Engineer: A phenylalanine sits on a helix at the site we are considering on Imm1, an immunity protein from Actinokineospora iranica. The binder is a nanobody, numbered sequentially along its chain.

The target is MTTIKAFYREDGPDEGVTISTDAEAAALLGRVHADSVAFDCPLLVQMYVEGESPRATPEFGVGVDGDHGVLSYSGRGWKGLWASHNGADDDGDSIEYYYMGNGTPFPANCRIPYDDLVKAVQEFLLDGDRPASVTWQKIT

The starting nanobody is QVQLVETGGGLVQPGGSLRLSCTASGFTVSEKYMTWYRQAPGKQRELVAVINPNTGRANYTDSVRGRFTISRDNTKNMVYLQMNSLKPEDTAVYYCNVIYGSSWGQGTQVTVSS

In silico complex, binder last:
């Protein structure tokens, strides 16, 4: 098990959250989910492996939009930026997820169920590698 | 550079009304989830109202729903908060921002005295 540092807001008690357990991972995503529903806003969480240097840590993005969301991954041995894939064709549409007030576009076919986001974060907690339960597509 | 200037605060009796204004520069209001936050003395800043840039629909916390209305004027790059039926519990410094943004104005003081 690694320790994760997660960020999605700067203006309150959640200015970076340390996650060490599956329960803590689920609780953080539950809070992001509640915020996303309450304000009808897709939100993006950025996650890093605590104790690794900024240049060595993978960057794991978790977007939450109600009962669905998106994932992004870069780092370890995975060259480029990767995102979740739901099996649909790319239709050219995108959905923006907001990190610290800035929208990040994801192709519409990145959208997967919320429960798959929770599972992926719990897999990332194990070793910081790209979650194997997710089907991935290369964005860059 | 992002700048946010809040105005329109003041002293008001319970049941009164105020209209807050926010002038934004360094970004385009129509492209962002614009919000109002408030911070009472000794408390964390809390988000109370949000306007969706794509639909123009607003969402509120339960404590202000039905009493506060967020709106925007995209041509002036401004955001507003109409506050009605004010209560002593609404006493706070009010700030506008993008949702969960890191750049803050000085805010505007709202005081509801009984």
């Amino acid at each position: 098990m690694t320790t994760i540092k997660a960020f999605y807001r700067e203006d309150g008690p959640d200015e970076g959250v340390t996650i060490s357990t599956d329960a803590e991972a689920a609780a953080l995503l539950g809070r992001v989910h509640a915020d996303s529903v309450a304000f009808d806003c897709p939100l993006l969480v950025q996650m890093y492996v605590e104790g690794e240097s900024p240049r060595a840590t993978p960057e794991f993005g978790v977007g939450v939009d109600g009962d669905h969301g998106v994932l992004s991954y870069s780092g370890r041995g995975w060259k480029g930026l990767w995102a979740s894939h739901n099996g649909a064709d790319d239709d050219g549409d995108s959905i923006e997820y907001y990190y610290m007030g800035n929208g990040t576009p994801f192709p519409a076919n990145c959208r997967i169920p919320y429960d798959d986001l929770v599972k992926a974060v719990q897999e990332f907690l194990l070793d910081g590698d790209r979650p194997a339960s997710v089907t991935w597509q290369k964005i860059t | 550079q992002v700048q946010l200037v809040e105005t329109g605060g003041g002293l008001v009796q319970p049941g009164g009304s105020l209209r807050l204004s926010c002038t934004a520069s360094g970004f385009t209001v129509s492209e962002k989830y614009m919000t109002w936050y408030r911070q009472a003395p000794g408390k964390q800043r809390e988000l109370v109202a949000v306007i969706n840039p794509n639909t123009g629909r607003a969402n509120y916390t339960d404590s202000v729903r039905g009493r506060f209305t967020i709106s925007r004027d995209n041509t002036k790059n401004m955001v507003y908060l109409q506050m009605n039926s004010l209560k002593p519990e609404d006493t706070a410094v009010y700030y506008c921002n993008v949702i969960y943004g890191s750049s803050w104005g000085q805010g505007t003081q709202v005081t509801v005295s009984s």

Analyst: That residue is the target's Phe39, and nanobody residues Leu47, Val50, Asn59 and Thr61 gather against it. All structures and binding outcomes here are computed, and none has been checked by experiment.

Engineer: What does Tyr100→Leu do in the nanobody's CDR3?

Analyst: It is predicted to bind far worse. The tyrosine lies against the target's Tyr8, Arg9 and Leu43 and hydrogen-bonds to its Asp35. Leucine is greasy but has neither ring nor hydroxyl, and no reliable pose emerges.

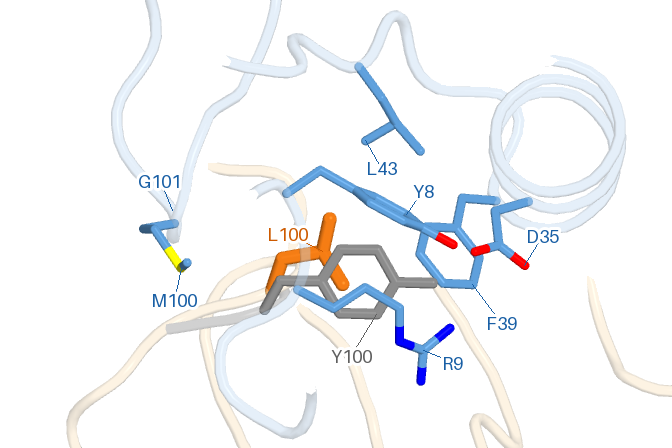
Tyr100→Leu near target Tyr8, Arg9, Asp35 and Leu43, with the old side chain gray, the new one orange and target residues blue. Dashes in these pictures mark polar contacts in a single prediction; the text follows the consensus of the predictions, so the two can differ.

Engineer: And Tyr100→Gly?

Analyst: Predicted binding is again sharply reduced, and the nanobody's placement is uncertain. Glycine offers no side chain for those contacts and probably loosens the loop too.

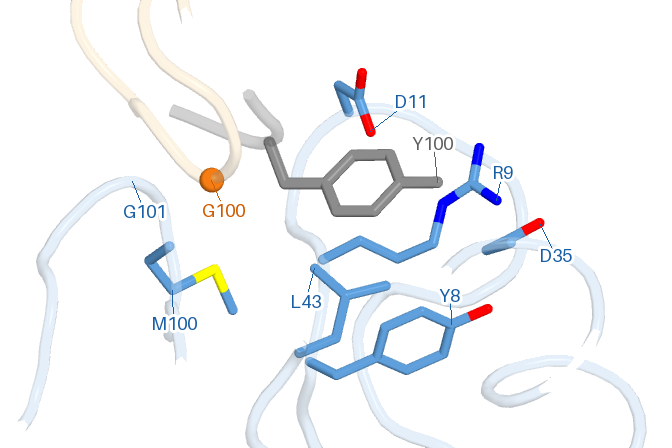
Tyr100→Gly, overlaid on the earlier design's pose, near target Tyr8, Arg9, Asp35 and Leu43.

Engineer: What about Ser102→Pro, further along CDR3?

Analyst: The modelled interface improves, and this design becomes the parent sequence. Serine rests against the target's Glu10, whereas proline only grazes its Glu10 and Met100. The contacts don't explain the gain, though proline may steady the loop by restricting its backbone.

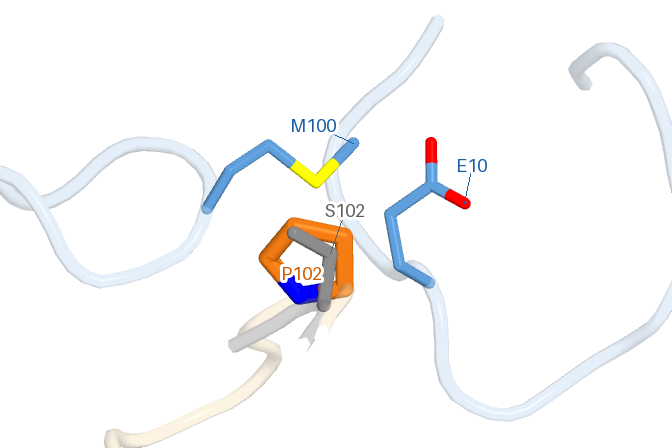
Ser102→Pro beside target Glu10 and Met100.

Engineer: How does Tyr33→Val fare in CDR1?

Analyst: It is predicted to weaken binding greatly. The tyrosine hydrogen-bonds to the backbone of the target's Asp40 and leans on its Cys41 and Tyr98. Valine is short and cannot make that bond, and the complex has no dependable arrangement.

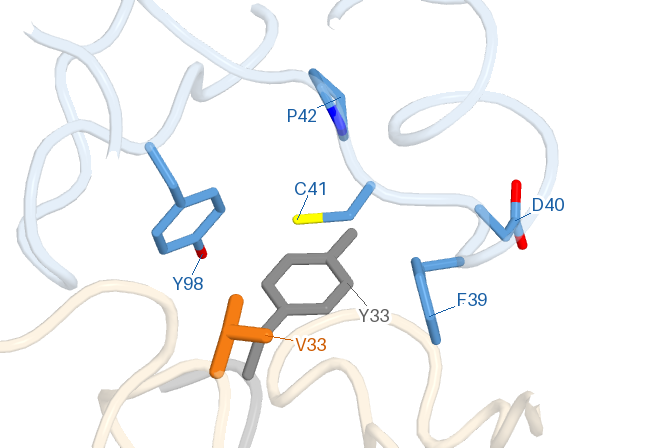
Tyr33→Val near target Asp40, Cys41 and Tyr98.

Engineer: Threonine has a hydroxyl. What happens with Tyr33→Thr?

Analyst: This design is also predicted to bind far worse, with no trustworthy pose. Threonine holds its hydroxyl close to the main chain, presumably too far from the target's Asp40, and lacks the ring's broad surface.

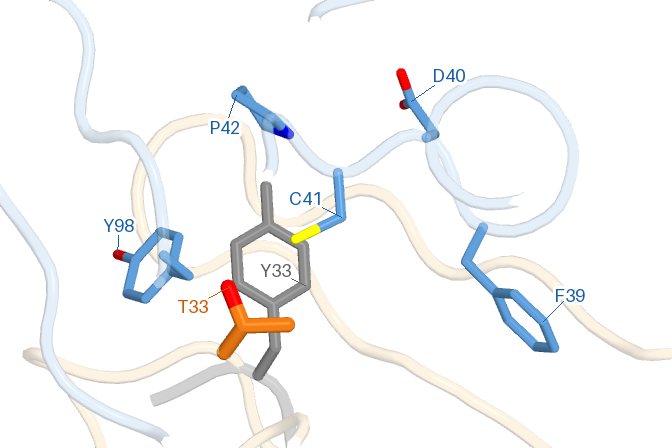
Tyr33→Thr near target Asp40, Cys41 and Tyr98.

Engineer: And Asn54→Gly in CDR2?

Analyst: Predicted binding is reduced. The asparagine only brushes the target's Tyr98, and glycine makes no lasting contact, although the nanobody's Tyr100 now presses on target Asp35. Such small changes hardly account for the result, so added loop flexibility may be involved.

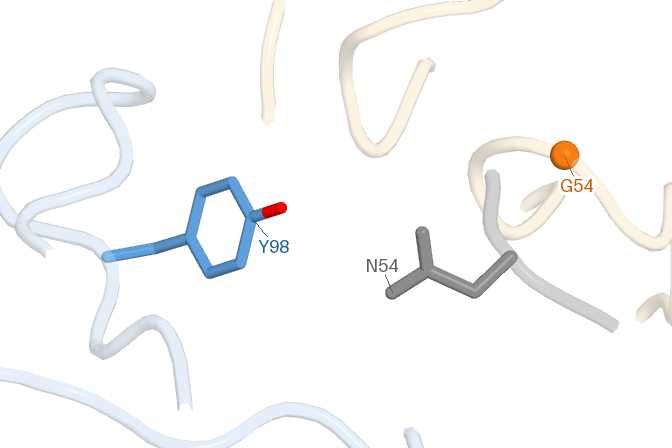
Asn54→Gly near target Tyr98.

Engineer: What does Ile99→Val do in CDR3?

Analyst: The modelled interface deteriorates. The backbone hydrogen bond with the target's Gly101 survives, but the side chain trades target Cys41 for Phe39. Elsewhere, nanobody Leu47 gains target Ala38, nanobody Tyr100 gains target Asp35 and Phe39, and nanobody Asn59 loses Phe39. Isoleucine's extra carbon may give a snugger fit against Cys41.

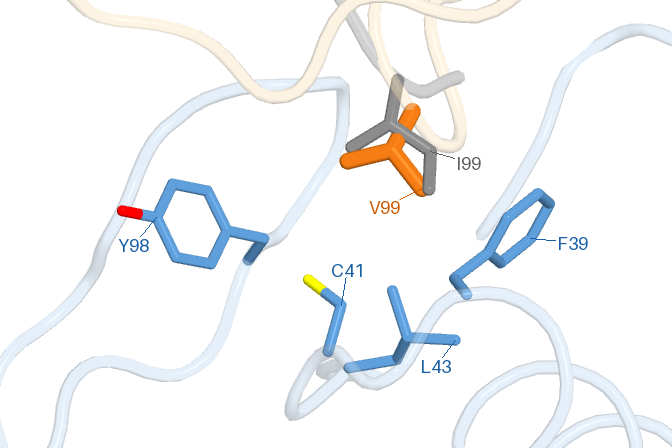
Ile99→Val among target Phe39, Cys41, Leu43 and Tyr98.

Engineer: How about Val50→Met in CDR2?

Analyst: The replacement is predicted to weaken binding severely. Valine sits directly against the target's Phe39, and with methionine no convincing pose forms. Both are hydrophobic, so the longer chain probably crowds a space suited to a compact residue.

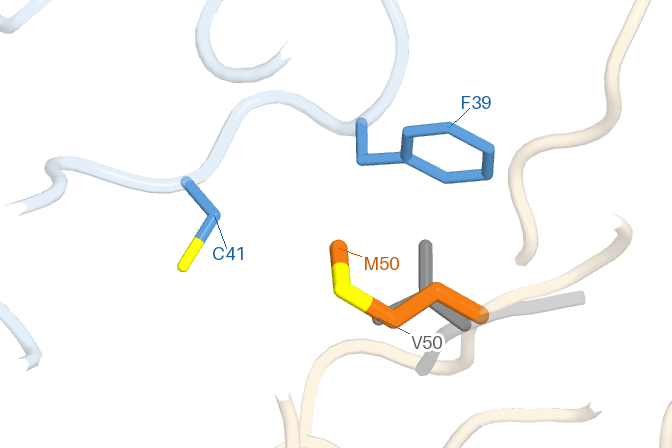
Val50→Met beside target Phe39 and Cys41.

Engineer: And Asn52→Tyr, in the same loop?

Analyst: Predicted binding is much reduced. In the parent sequence, asparagine makes only light contact with the target's Asp40. Tyrosine lies against that residue and hydrogen-bonds to the backbone of target Phe39, while nanobody Tyr100 gains target Asp35 and nanobody Asn59 loses Phe39. The bulky ring may disturb the surrounding fit by more than its new bond repays.

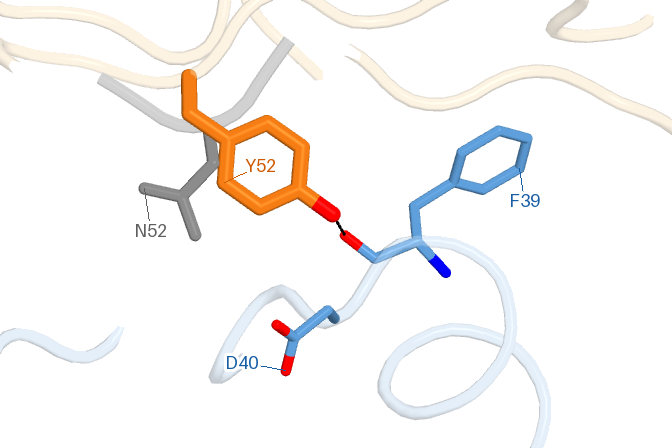
Asn52→Tyr beside target Phe39 and Asp40.

Engineer: Back in CDR3, what does Tyr100→Phe give?

Analyst: It is predicted to bind better and becomes the parent sequence. The hydrogen bond to the target's Asp35 goes, but the ring keeps target Tyr8, Arg9 and Leu43 and also packs against Asp11, Asp35 and Phe39. Its backbone now hydrogen-bonds with that of target Glu10. Meanwhile, the nanobody's framework Tyr37 meets and hydrogen-bonds to target Asp11, and its Tyr33 settles against target Asp40. The ring seems to be what matters, and it may seat better without the hydroxyl.

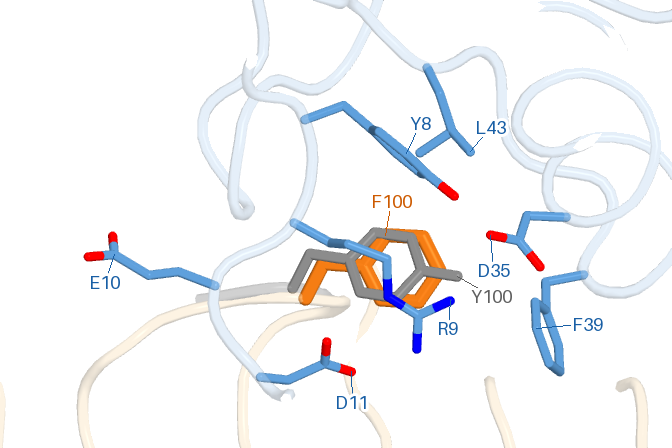
Tyr100→Phe among target Tyr8, Arg9, Glu10, Asp11, Asp35, Phe39 and Leu43.

Engineer: From there, what about Phe100→Leu?

Analyst: The modelled interface deteriorates badly, leaving no reliable pose. As with the earlier leucine, hydrophobicity alone seems insufficient. A flat ring probably spans the target's Tyr8, Arg9, Phe39 and Leu43 as a branched chain cannot.

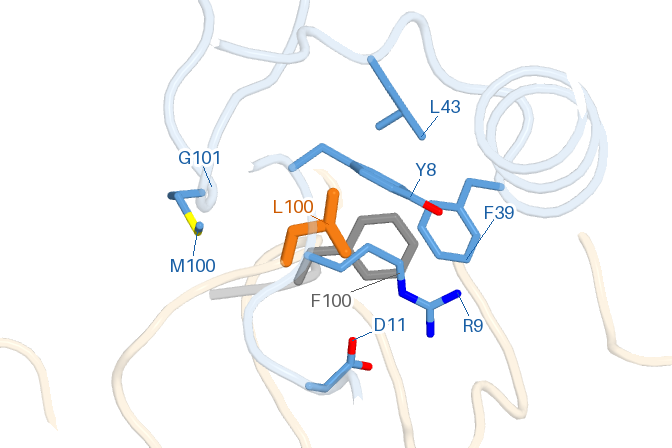
Phe100→Leu near target Tyr8, Arg9, Phe39 and Leu43.

Engineer: And Tyr33→Asn in CDR1?

Analyst: It is predicted to bind far worse, and its placement is unresolved. Asparagine can donate a hydrogen bond, but likely lacks the reach and surface with which tyrosine covers the target's Asp40, Cys41 and Tyr98. That fits the valine and threonine results.

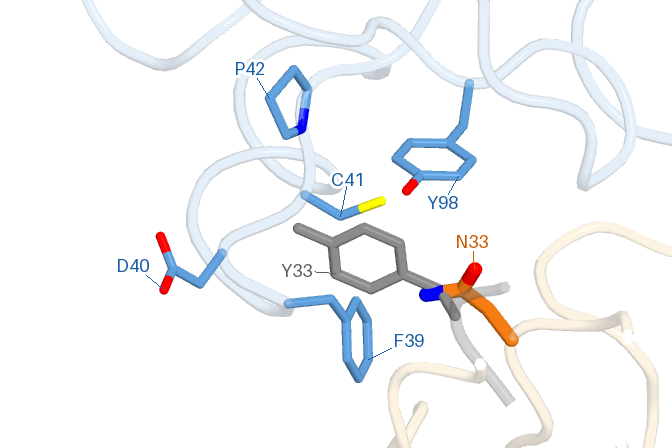
Tyr33→Asn near target Asp40, Cys41 and Tyr98.

Engineer: The target has acidic residues around the nanobody's position 100. What does Phe100→Lys do?

Analyst: Predicted binding falls steeply, with no credible pose. Lysine could in principle pair with the target's Asp11 or Asp35, but it gives up the ring's packing and would bring a positive charge near target Arg9. Shape apparently counts for more here than charge pairing.

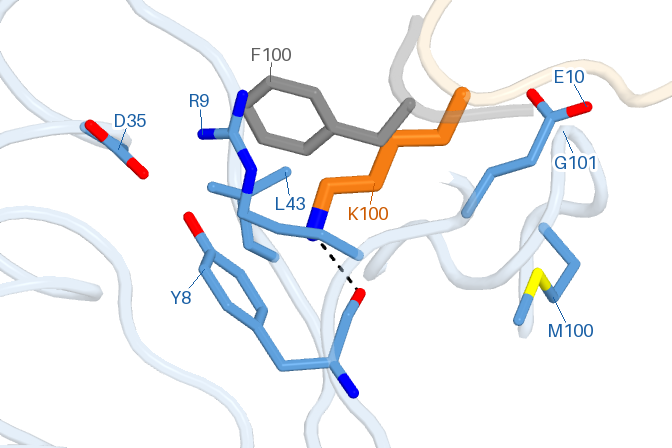
Phe100→Lys near target Tyr8, Arg9, Glu10, Asp35 and Leu43.

Engineer: What about Asn59→Ile in CDR2?

Analyst: It is predicted to strengthen binding, and this design is now the parent sequence. Asparagine merely skims the target's Ala38, Phe39 and Asp40, while isoleucine fits against Phe39 and Asp40. A nonpolar side chain plausibly covers the aromatic ring better than an amide does.

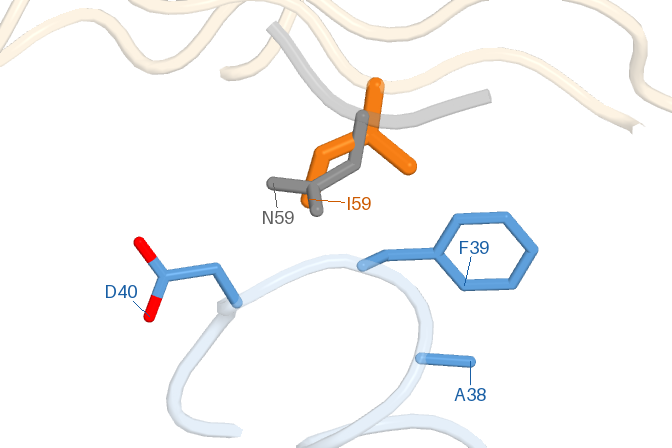
Asn59→Ile beside target Ala38, Phe39 and Asp40.

Engineer: And Gly101→Trp in the nanobody's CDR3?

Analyst: The modelled interface deteriorates markedly. Glycine lies just within reach of the target's Glu10, Asp11 and Met100. Tryptophan adds a hydrogen bond to the backbone of that methionine, but nanobody Tyr37 loses its bond and packing with target Asp11, and nanobody Ile59 loses target Phe39. The large ring appears to shift the nanobody away from established contacts.

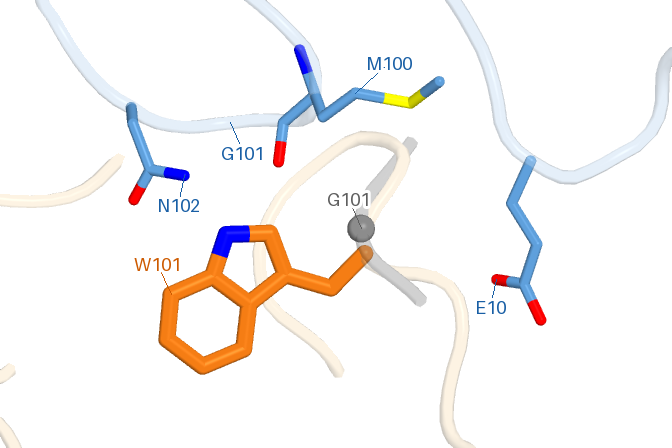
Gly101→Trp near target Glu10, Met100, Gly101 and Asn102.

Engineer: Which design is best overall?

Analyst: The one carrying Asn59→Ile/Tyr100→Phe/Ser102→Pro. It is predicted to bind far better than the starting nanobody, and its interface is modelled with confidence.

Its sequence is QVQLVETGGGLVQPGGSLRLSCTASGFTVSEKYMTWYRQAPGKQRELVAVINPNTGRAIYTDSVRGRFTISRDNTKNMVYLQMNSLKPEDTAVYYCNVIFGPSWGQGTQVTVSS

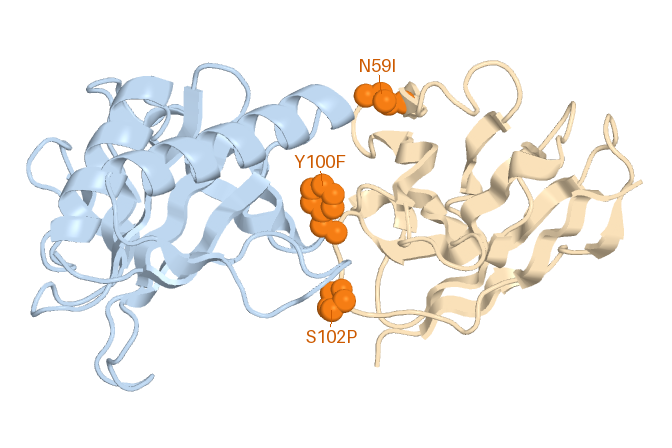
The whole final complex, with the target pale blue, the nanobody pale orange and side chains that differ from the start as orange spheres.

Engineer: So what does this target want from a binder?

Analyst: The predictions favor aromatic residues at nanobody positions 33 and 100. Position 33 suits tyrosine, which reaches the backbone of target Asp40 while covering Cys41 and Tyr98. Position 100 does best with phenylalanine, set among target Tyr8, Arg9, Asp35, Phe39 and Leu43.

Around the target's Phe39, they favor well-fitted hydrophobic side chains: the nanobody's Leu47, a compact Val50, and isoleucines at 59 and 99, the latter also bonding through its backbone to target Gly101. Hydrogen bonds from nanobody Lys32, Tyr37 and Asn52 to target Asn102, Asp11 and Asp40, respectively, complete the modelled interface. In the nanobody's loops, the predictions prefer asparagine at 54, glycine at 101 and proline at 102.

They argue against smaller or non-aromatic residues at 33 and 100, a shorter side chain at 99, and added bulk at 50, 52 or 101, even where that bulk brings a new hydrogen bond.